Nanobody mutations against a Succinimonas ATP-binding protein

Target, an ATP-binding protein from Succinimonas: MITIQIPASMEQILVLRKNISEALPEQYRELTFKAELITEELLTNICKYAKNDTTLKVSFACGMSFIDRHPAFLIELADTGNEHNPFIHLKTSGIEGSIEERSIGGVGLHLVEEMASHFVYSWVDSKNKIQIFLNVE

Starting nanobody, numbered sequentially rather than by an antibody scheme: EVQLQASGGGLVQAGGSLRLSCAASRSLSSIRVMGWYRQAPGKQRELVASIYSLGYAYYPDSVKGRFAISRDNAENTVYLQMNSLKPEDTAVYYCNTIDYSLRDFWGQGTQVTVSS

Backbone model:
Amino acid sequence: MITIQIPASMEQILVLRKNISEALPEQYRELTFKAELITEELLTNICKYAKNDTTLKVSFACGMSFIDRHPAFLIELADTGNEHNPFIHLKTSGIEGSIEERSIGGVGLHLVEEMASHFVYSWVDSKNKIQIFLNVE
Amino acid sequence: EVQLQASGGGLVQAGGSLRLSCAASRSLSSIRVMGWYRQAPGKQRELVASIYSLGYAYYPDSVKGRFAISRDNAENTVYLQMNSLKPEDTAVYYCNTIDYSLRDFWGQGTQVTVSS
Repeated sequence: MITIQIPASMEQILVLRKNISEALPEQYRELTFKAELITEELLTNICKYAKNDTTLKVSFACGMSFIDRHPAFLIELADTGNEHNPFIHLKTSGIEGSIEERSIGGVGLHLVEEMASHFVYSWVDSKNKIQIFLNVE
Repeated sequence: EVQLQASGGGLVQAGGSLRLSCAASRSLSSIRVMGWYRQAPGKQRELVASIYSLGYAYYPDSVKGRFAISRDNAENTVYLQMNSLKPEDTAVYYCNTIDYSLRDFWGQGTQVTVSS
């Protein structure tokens, strides 16, 4: 997997889409749409969190991997922002979530939870790291 | 800025159908996500459907299979087809867009009332 560094800006979505398209094997091209949408939601979350912080760095990597002995396409995004697990509140958002969070997020990270085969959040090396696994069958 | 005009609400009996429209004041190509939200009296506003510029549509479980969102880029309009309506669907419905600068814009609400 090749890791790239990008600024926290939505213009970078075109770069990330290109990387996904190049990293997905031809036989799994049907996953391109899902991978791109998940990546867009993850980048959106980082950009909202970053606001105008020009010192915040984002790293992206994608490629074939495995989860529980099954082949999977991995999408990984990491940022140097303050520690923040964006998945903590999603399970309670229907009852306890604010109207502002729902308005801003649209679908938000509910899309990631619905479409991902597996996802992991970790705080490592002073970075928020999110890994998304998409089973390829 | 984007101005949004929502229309198509009204009174319908349970099991009936309505189609809501949301016309945007500028091209949908500059808009990342368009969506419909609803708010019933005494409840928080909740997402009903979203459609991404890539064409993906998302629905929460409460409406999945009954509601369909679509867009017409030539008319700069997003539609919500609501079928098999239930009294629980009674609410003010709002359309919303989020552009690629992460600015969100809201239309005025349109009332949907489903009688039993």

All structures and changes in binding described here were computed predictions, not experimental observations.

Round 1. Ser50→Thr + Tyr58→Pro + Leu102→Met was predicted to bind worse than the starting nanobody, which remained the baseline. In CDR2, Ser50 had grazed target Val107 and Tyr58 had rested against target Glu114, while Leu102 in CDR3 had met target Met10, Thr44 and Cys47. The variant could not be placed reliably. Proline may have distorted the CDR2 backbone, but its effect was not isolated.

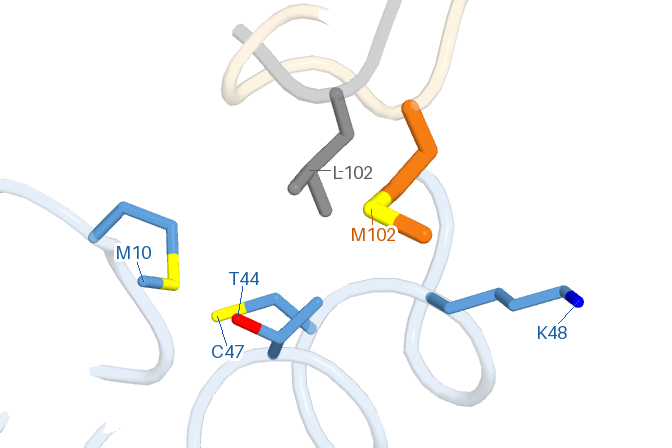
Leu102→Met, with the old side chain gray, the new one orange, and target Met10, Thr44, Cys47 and Lys48 blue. Dashes in these pictures mark polar contacts in a single prediction; the text counts only contacts that most of the models share.

Round 2. Val33→Ile + Met34→Thr + Ile98→Glu outperformed the baseline in silico by a wide margin. Ile98 in CDR3 had only skimmed target Ser103, Ile104 and Gly106, whereas glutamate formed a salt bridge with target Lys48. In CDR1, Ile33 gained a faint contact with target Glu41, and position 34 stayed out of contact. The new charge pair was the likeliest explanation, even though binder Arg32 now lay near the same positive lysine. All three mutations were carried forward.

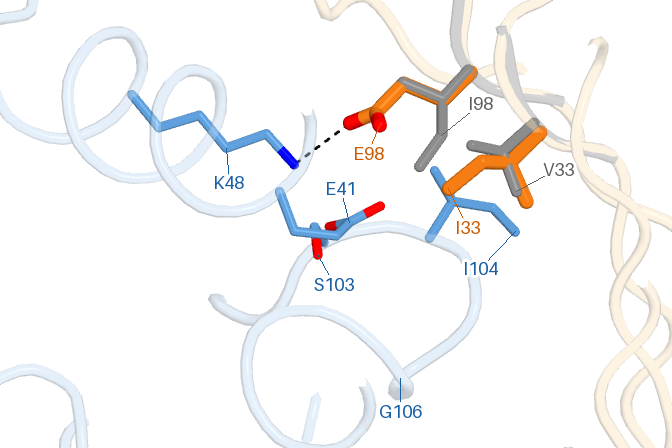
Ile98→Glu and Val33→Ile with target Glu41, Lys48, Ser103, Ile104 and Gly106.

Round 3. Tyr58→Phe + Asn96→Arg + Thr97→Asn left predicted binding about the same, and the baseline stood. Without the tyrosine hydroxyl, Phe58 lost the hydrogen bond and packing with target His110 but still leaned on target Val107. CDR3 positions 96 and 97 had no lasting target contact before or after. The hydrogen bond therefore seemed dispensable.

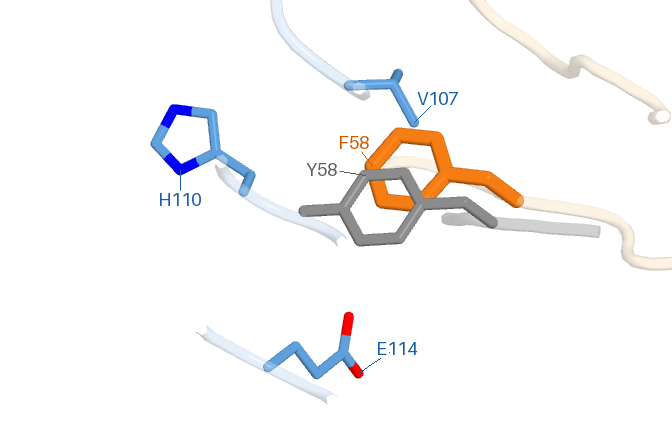
Tyr58→Phe beside target Val107, His110 and Glu114.

Round 4. Tyr58→Asn + Glu98→Val + Leu102→Trp underperformed severely in silico and was dropped. No dependable complex emerged. Valine could not keep the salt bridge to target Lys48, and asparagine offered no ring to target Val107 and His110. Tryptophan may also have been too bulky for leucine's place among target Met10, Thr44, Cys47 and Lys48.

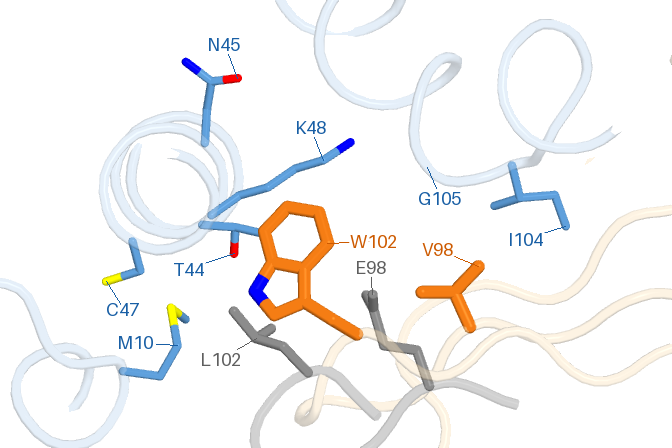
Leu102→Trp and Glu98→Val with target Met10, Thr44, Cys47, Lys48 and Ile104.

Round 5. Asn96→Glu + Glu98→Asp + Leu102→Pro was predicted to bind far worse and was discarded. Its placement on the target was uncertain. Aspartate kept the negative charge but may have been too short to reach target Lys48. Proline removed leucine's hydrophobic reach and could have bent CDR3. Asn96 had made no steady contact, leaving its part unclear.

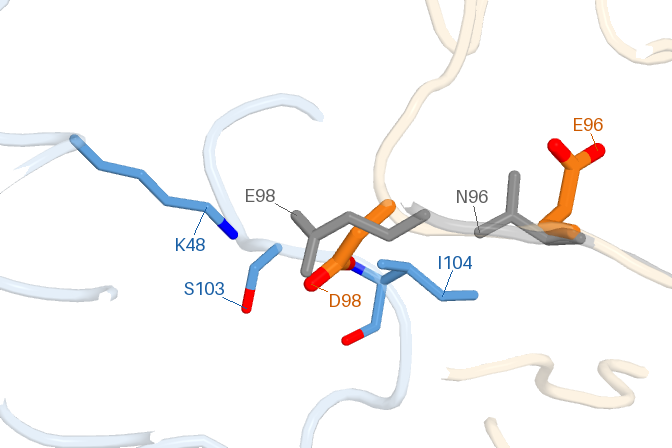
Glu98→Asp and Asn96→Glu, overlaid on the baseline pose, with target Lys48, Ser103 and Ile104.

Round 6. With Arg32→Lys + Tyr100→Phe, the nanobody greatly underperformed in silico, so neither was kept. Arg32 in CDR1 had formed salt bridges with target Glu40 and Glu41 and lain against Thr44. Tyr100 in CDR3 had brushed target Met10, Arg17 and Glu40. The variant gave no trustworthy binding mode. Lysine's single amine may not span two carboxylates as arginine's guanidinium can, although the lost tyrosine hydroxyl could also have mattered.

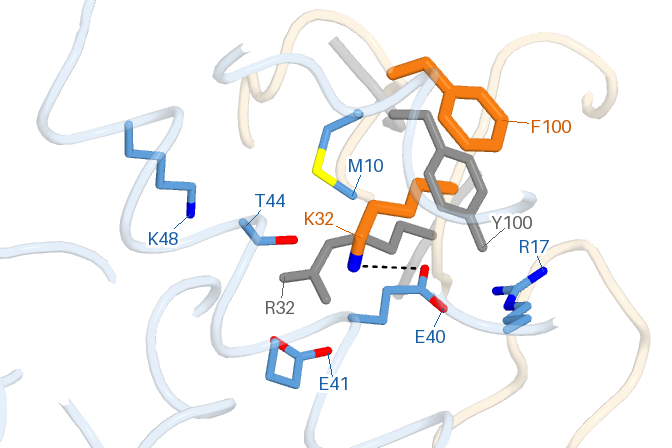
Arg32→Lys and Tyr100→Phe among target Met10, Arg17, Glu40, Glu41, Thr44 and Lys48.

Round 7. Thr34→Met + Leu54→Phe + Glu98→Val was predicted to bind worse and was set aside. In CDR2, Phe54 pressed against target Arg17, Phe33, Glu36 and Leu37, where leucine had made only light contact, and position 34 still touched nothing steadily. However, the salt bridge to target Lys48 vanished, the nanobody shifted, and its Arg32 lost the bridge to target Glu41. The added packing apparently did not repay these losses.

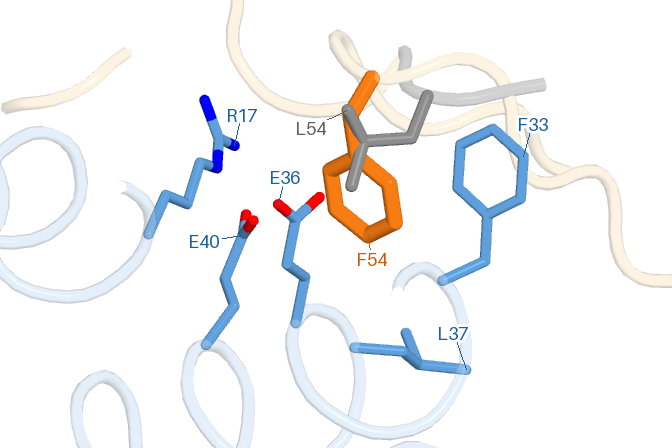
Leu54→Phe with target Arg17, Phe33, Glu36, Leu37 and Glu40.

Round 8. Arg32→Asn + Ile33→Met + Tyr58→Ile underperformed heavily in silico, leaving the baseline unchanged. The new contacts could not be modelled reliably. Short, neutral asparagine could not form salt bridges with target Glu40 and Glu41, which, with round 6, suggested a need for arginine. Losing the ring that had faced target Val107 and His110, or lengthening side chain 33, may have contributed.

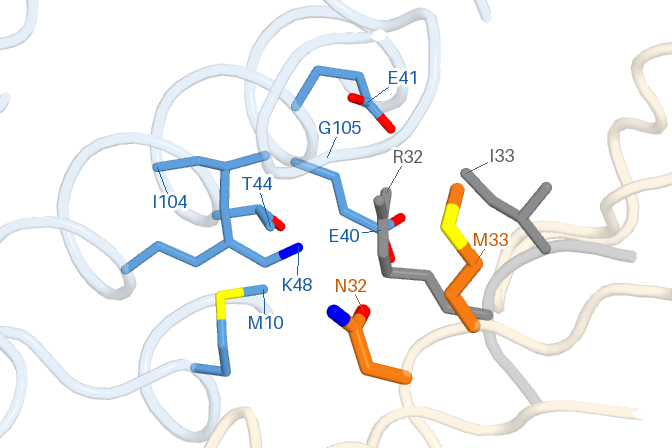
Arg32→Asn and Ile33→Met near target Glu40, Glu41, Thr44, Lys48 and Ile104.

Round 9. For Gly35→Ala + Leu54→Phe + Glu98→Gln, predicted binding was worse, and nothing was retained. Ala35 in CDR1, like glycine, made no steady contact, and Phe54 covered the same patch as in round 7. Gln98, similar to glutamate in size but neutral, lost the salt bridge to target Lys48 and merely grazed target Thr44 and Ile104. This again pointed to the charge, though both rounds included Phe54, which might itself have been unfavorable.

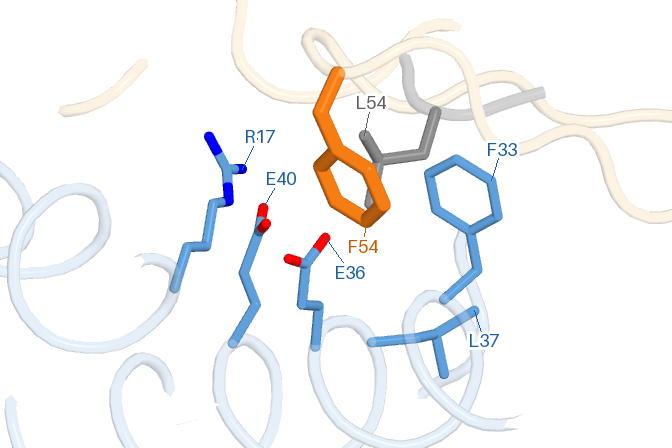
Leu54→Phe alongside target Arg17, Phe33, Glu36, Leu37 and Glu40.

Round 10. Gly35→Trp + Tyr58→Val + Tyr100→Lys underperformed in silico and was not adopted. Val58 met target Leu111 in place of Val107 and His110, Lys100 kept only a faint touch on target Met10, and Trp35 just reached target Val107. The nanobody moved, and its Tyr52 also lost target Val107. Tryptophan's bulk at a former glycine may have forced the shift.

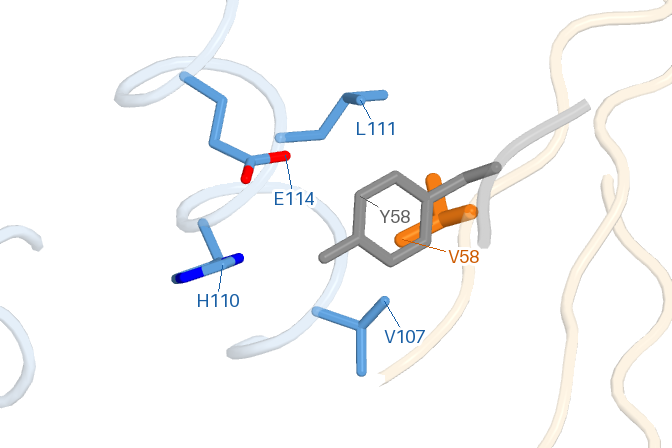
Tyr58→Val with target Val107, His110, Leu111 and Glu114.

Round 11. Ile31→Leu + Tyr52→Phe was predicted to bind better and became the baseline. In CDR2, Phe52 gave up a hydrogen bond to target Glu41 but stayed against target Leu37, Glu41, Val107 and Leu111, adding Gly108. Elsewhere, binder Arg32 gained a hydrogen bond to target Thr44, binder Lys64 a salt bridge to target Glu114, and binder Trp106 contact with target Ile99. The largely nonpolar site may prefer a ring without a hydroxyl, although position 31 in CDR1, out of contact in both designs, could have acted indirectly.

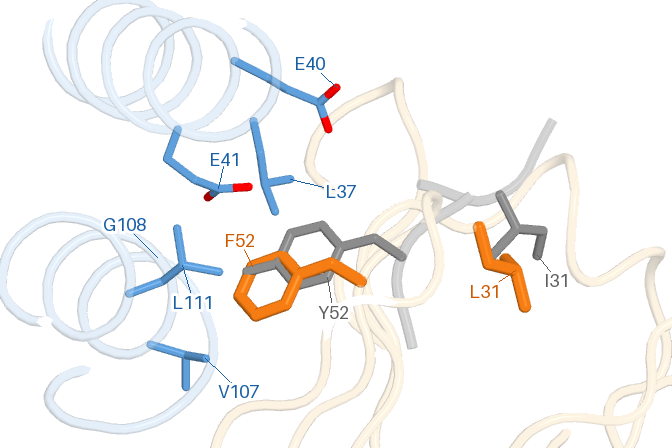
Tyr52→Phe and Ile31→Leu with target Leu37, Glu41, Val107, Gly108 and Leu111.

Round 12. Tyr56→Phe + Tyr58→Trp + Leu102→Gly gave much worse predicted binding and was dropped. Tyr56 in CDR2 had nestled among target Phe33, Leu37, Leu111 and Met115 and hydrogen-bonded to Glu114, while binder Tyr58 had lain against target His110 and Glu114. As with each earlier replacement of Leu102, no reliable complex was found. Losing that side chain was a plausible cause, alongside the missing hydroxyl at 56 and the larger ring at 58.

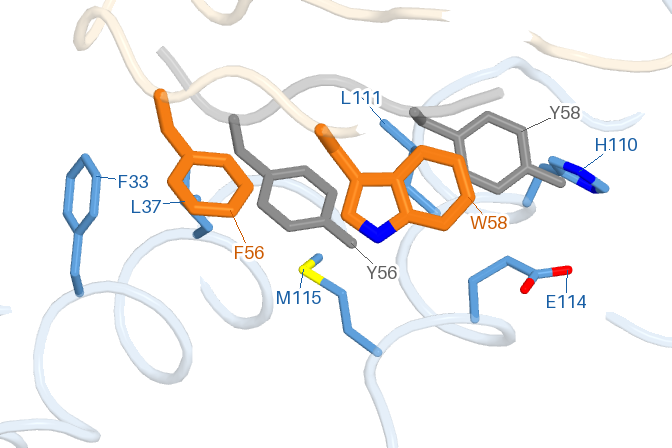
Tyr56→Phe and Tyr58→Trp with target Phe33, Leu37, His110, Leu111, Glu114 and Met115.

Round 13. Ile33→Arg + Tyr100→Val underperformed in silico, and the baseline held. Ile33 had lightly touched target Glu41, but arginine formed no salt bridge there. It instead met target Val107 and brought its positive charge near target Lys48, probably causing repulsion. The smaller Val100 also lost tyrosine's light contacts with target Arg17 and Glu40.

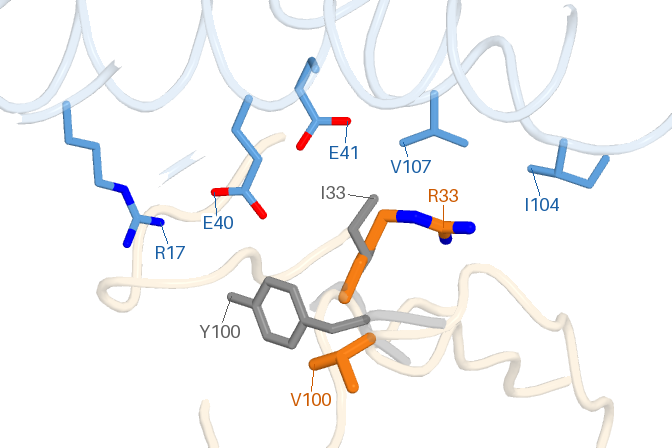
Ile33→Arg and Tyr100→Val near target Arg17, Glu40, Glu41, Ile104 and Val107.

Round 14. Tyr58→Phe + Tyr100→Met was predicted to bind worse and was not kept. Phe58 retained target His110 and Glu114 and added Ile95. Met100 only brushed target Met10, and binder Arg32 lost its hydrogen bond to target Thr44. Since Phe58 had been tolerated in round 3, albeit in another background, losing Tyr100 seemed the likelier cause.

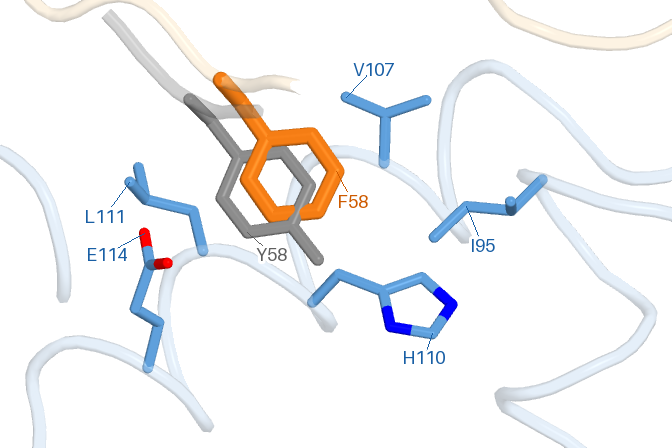
Tyr58→Phe with target Ile95, Val107, His110, Leu111 and Glu114.

Round 15. Ser50→Leu + Asn96→Thr + Asp104→Tyr outperformed the baseline in silico and was carried forward. Leu50 settled against target Val107, which serine had scarcely reached, and Thr96 came to graze target Ile104. In CDR3, Tyr104 exchanged aspartate's slight contact with target Ser103 for a hydrogen bond to target Lys48 and packing against target Ile104. Binder Ile33 also met that isoleucine, and framework Glu46 and Leu47 engaged target Glu100, the latter through a backbone hydrogen bond. Wider hydrophobic coverage probably outweighed the packing lost by binder Phe52 and Tyr58, though no single mutation could be credited.

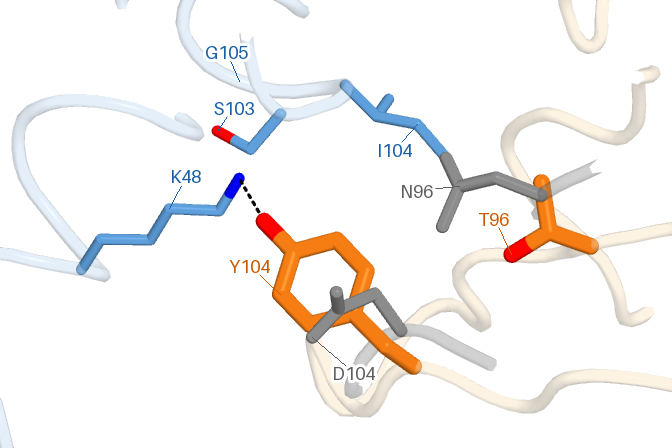
Asp104→Tyr and Asn96→Thr with target Lys48, Ser103, Ile104 and Gly105.

The best design came from round 15 and was predicted to bind far better than the start, in a confidently modelled complex. It carried Ile31→Leu + Val33→Ile + Met34→Thr + Ser50→Leu + Tyr52→Phe + Asn96→Thr + Ile98→Glu + Asp104→Tyr.

Final sequence: EVQLQASGGGLVQAGGSLRLSCAASRSLSSLRITGWYRQAPGKQRELVALIFSLGYAYYPDSVKGRFAISRDNAENTVYLQMNSLKPEDTAVYYCTTEDYSLRYFWGQGTQVTVSS

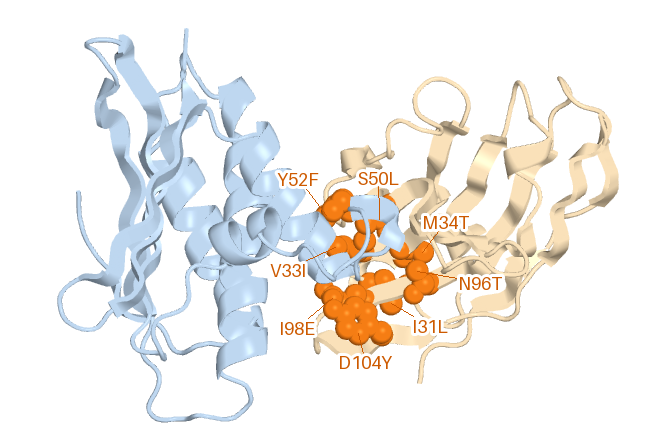
The whole final complex, with the target pale blue, the binder pale orange, and side chains that differ from the start as orange spheres.

The predictions favored a binder that matched the charges along one target helix: arginine at 32 for target Glu40 and Glu41, and glutamate at 98 for target Lys48. Nearby they favored leucine at 102 against target Met10, Thr44 and Cys47, and tyrosine at 100, which in the final model hydrogen-bonded to target Glu40.

The nonpolar surface suited hydrophobic and aromatic side chains: binder Phe52, Leu54 and Tyr56 over the target patch of Phe33, Leu37, Leu111 and Met115, binder Leu50 on target Val107, and binder Ile33 and Tyr104 around target Ile104. Position 58 appeared to accept tyrosine or phenylalanine.

The predictions disfavored replacing binder Arg32, Glu98, Tyr100 or Leu102, even conservatively, and adding positive charge near target Lys48. Designs with larger side chains at 35 or 54 also fared worse. Because every round combined mutations, these preferences for individual positions remained inferences.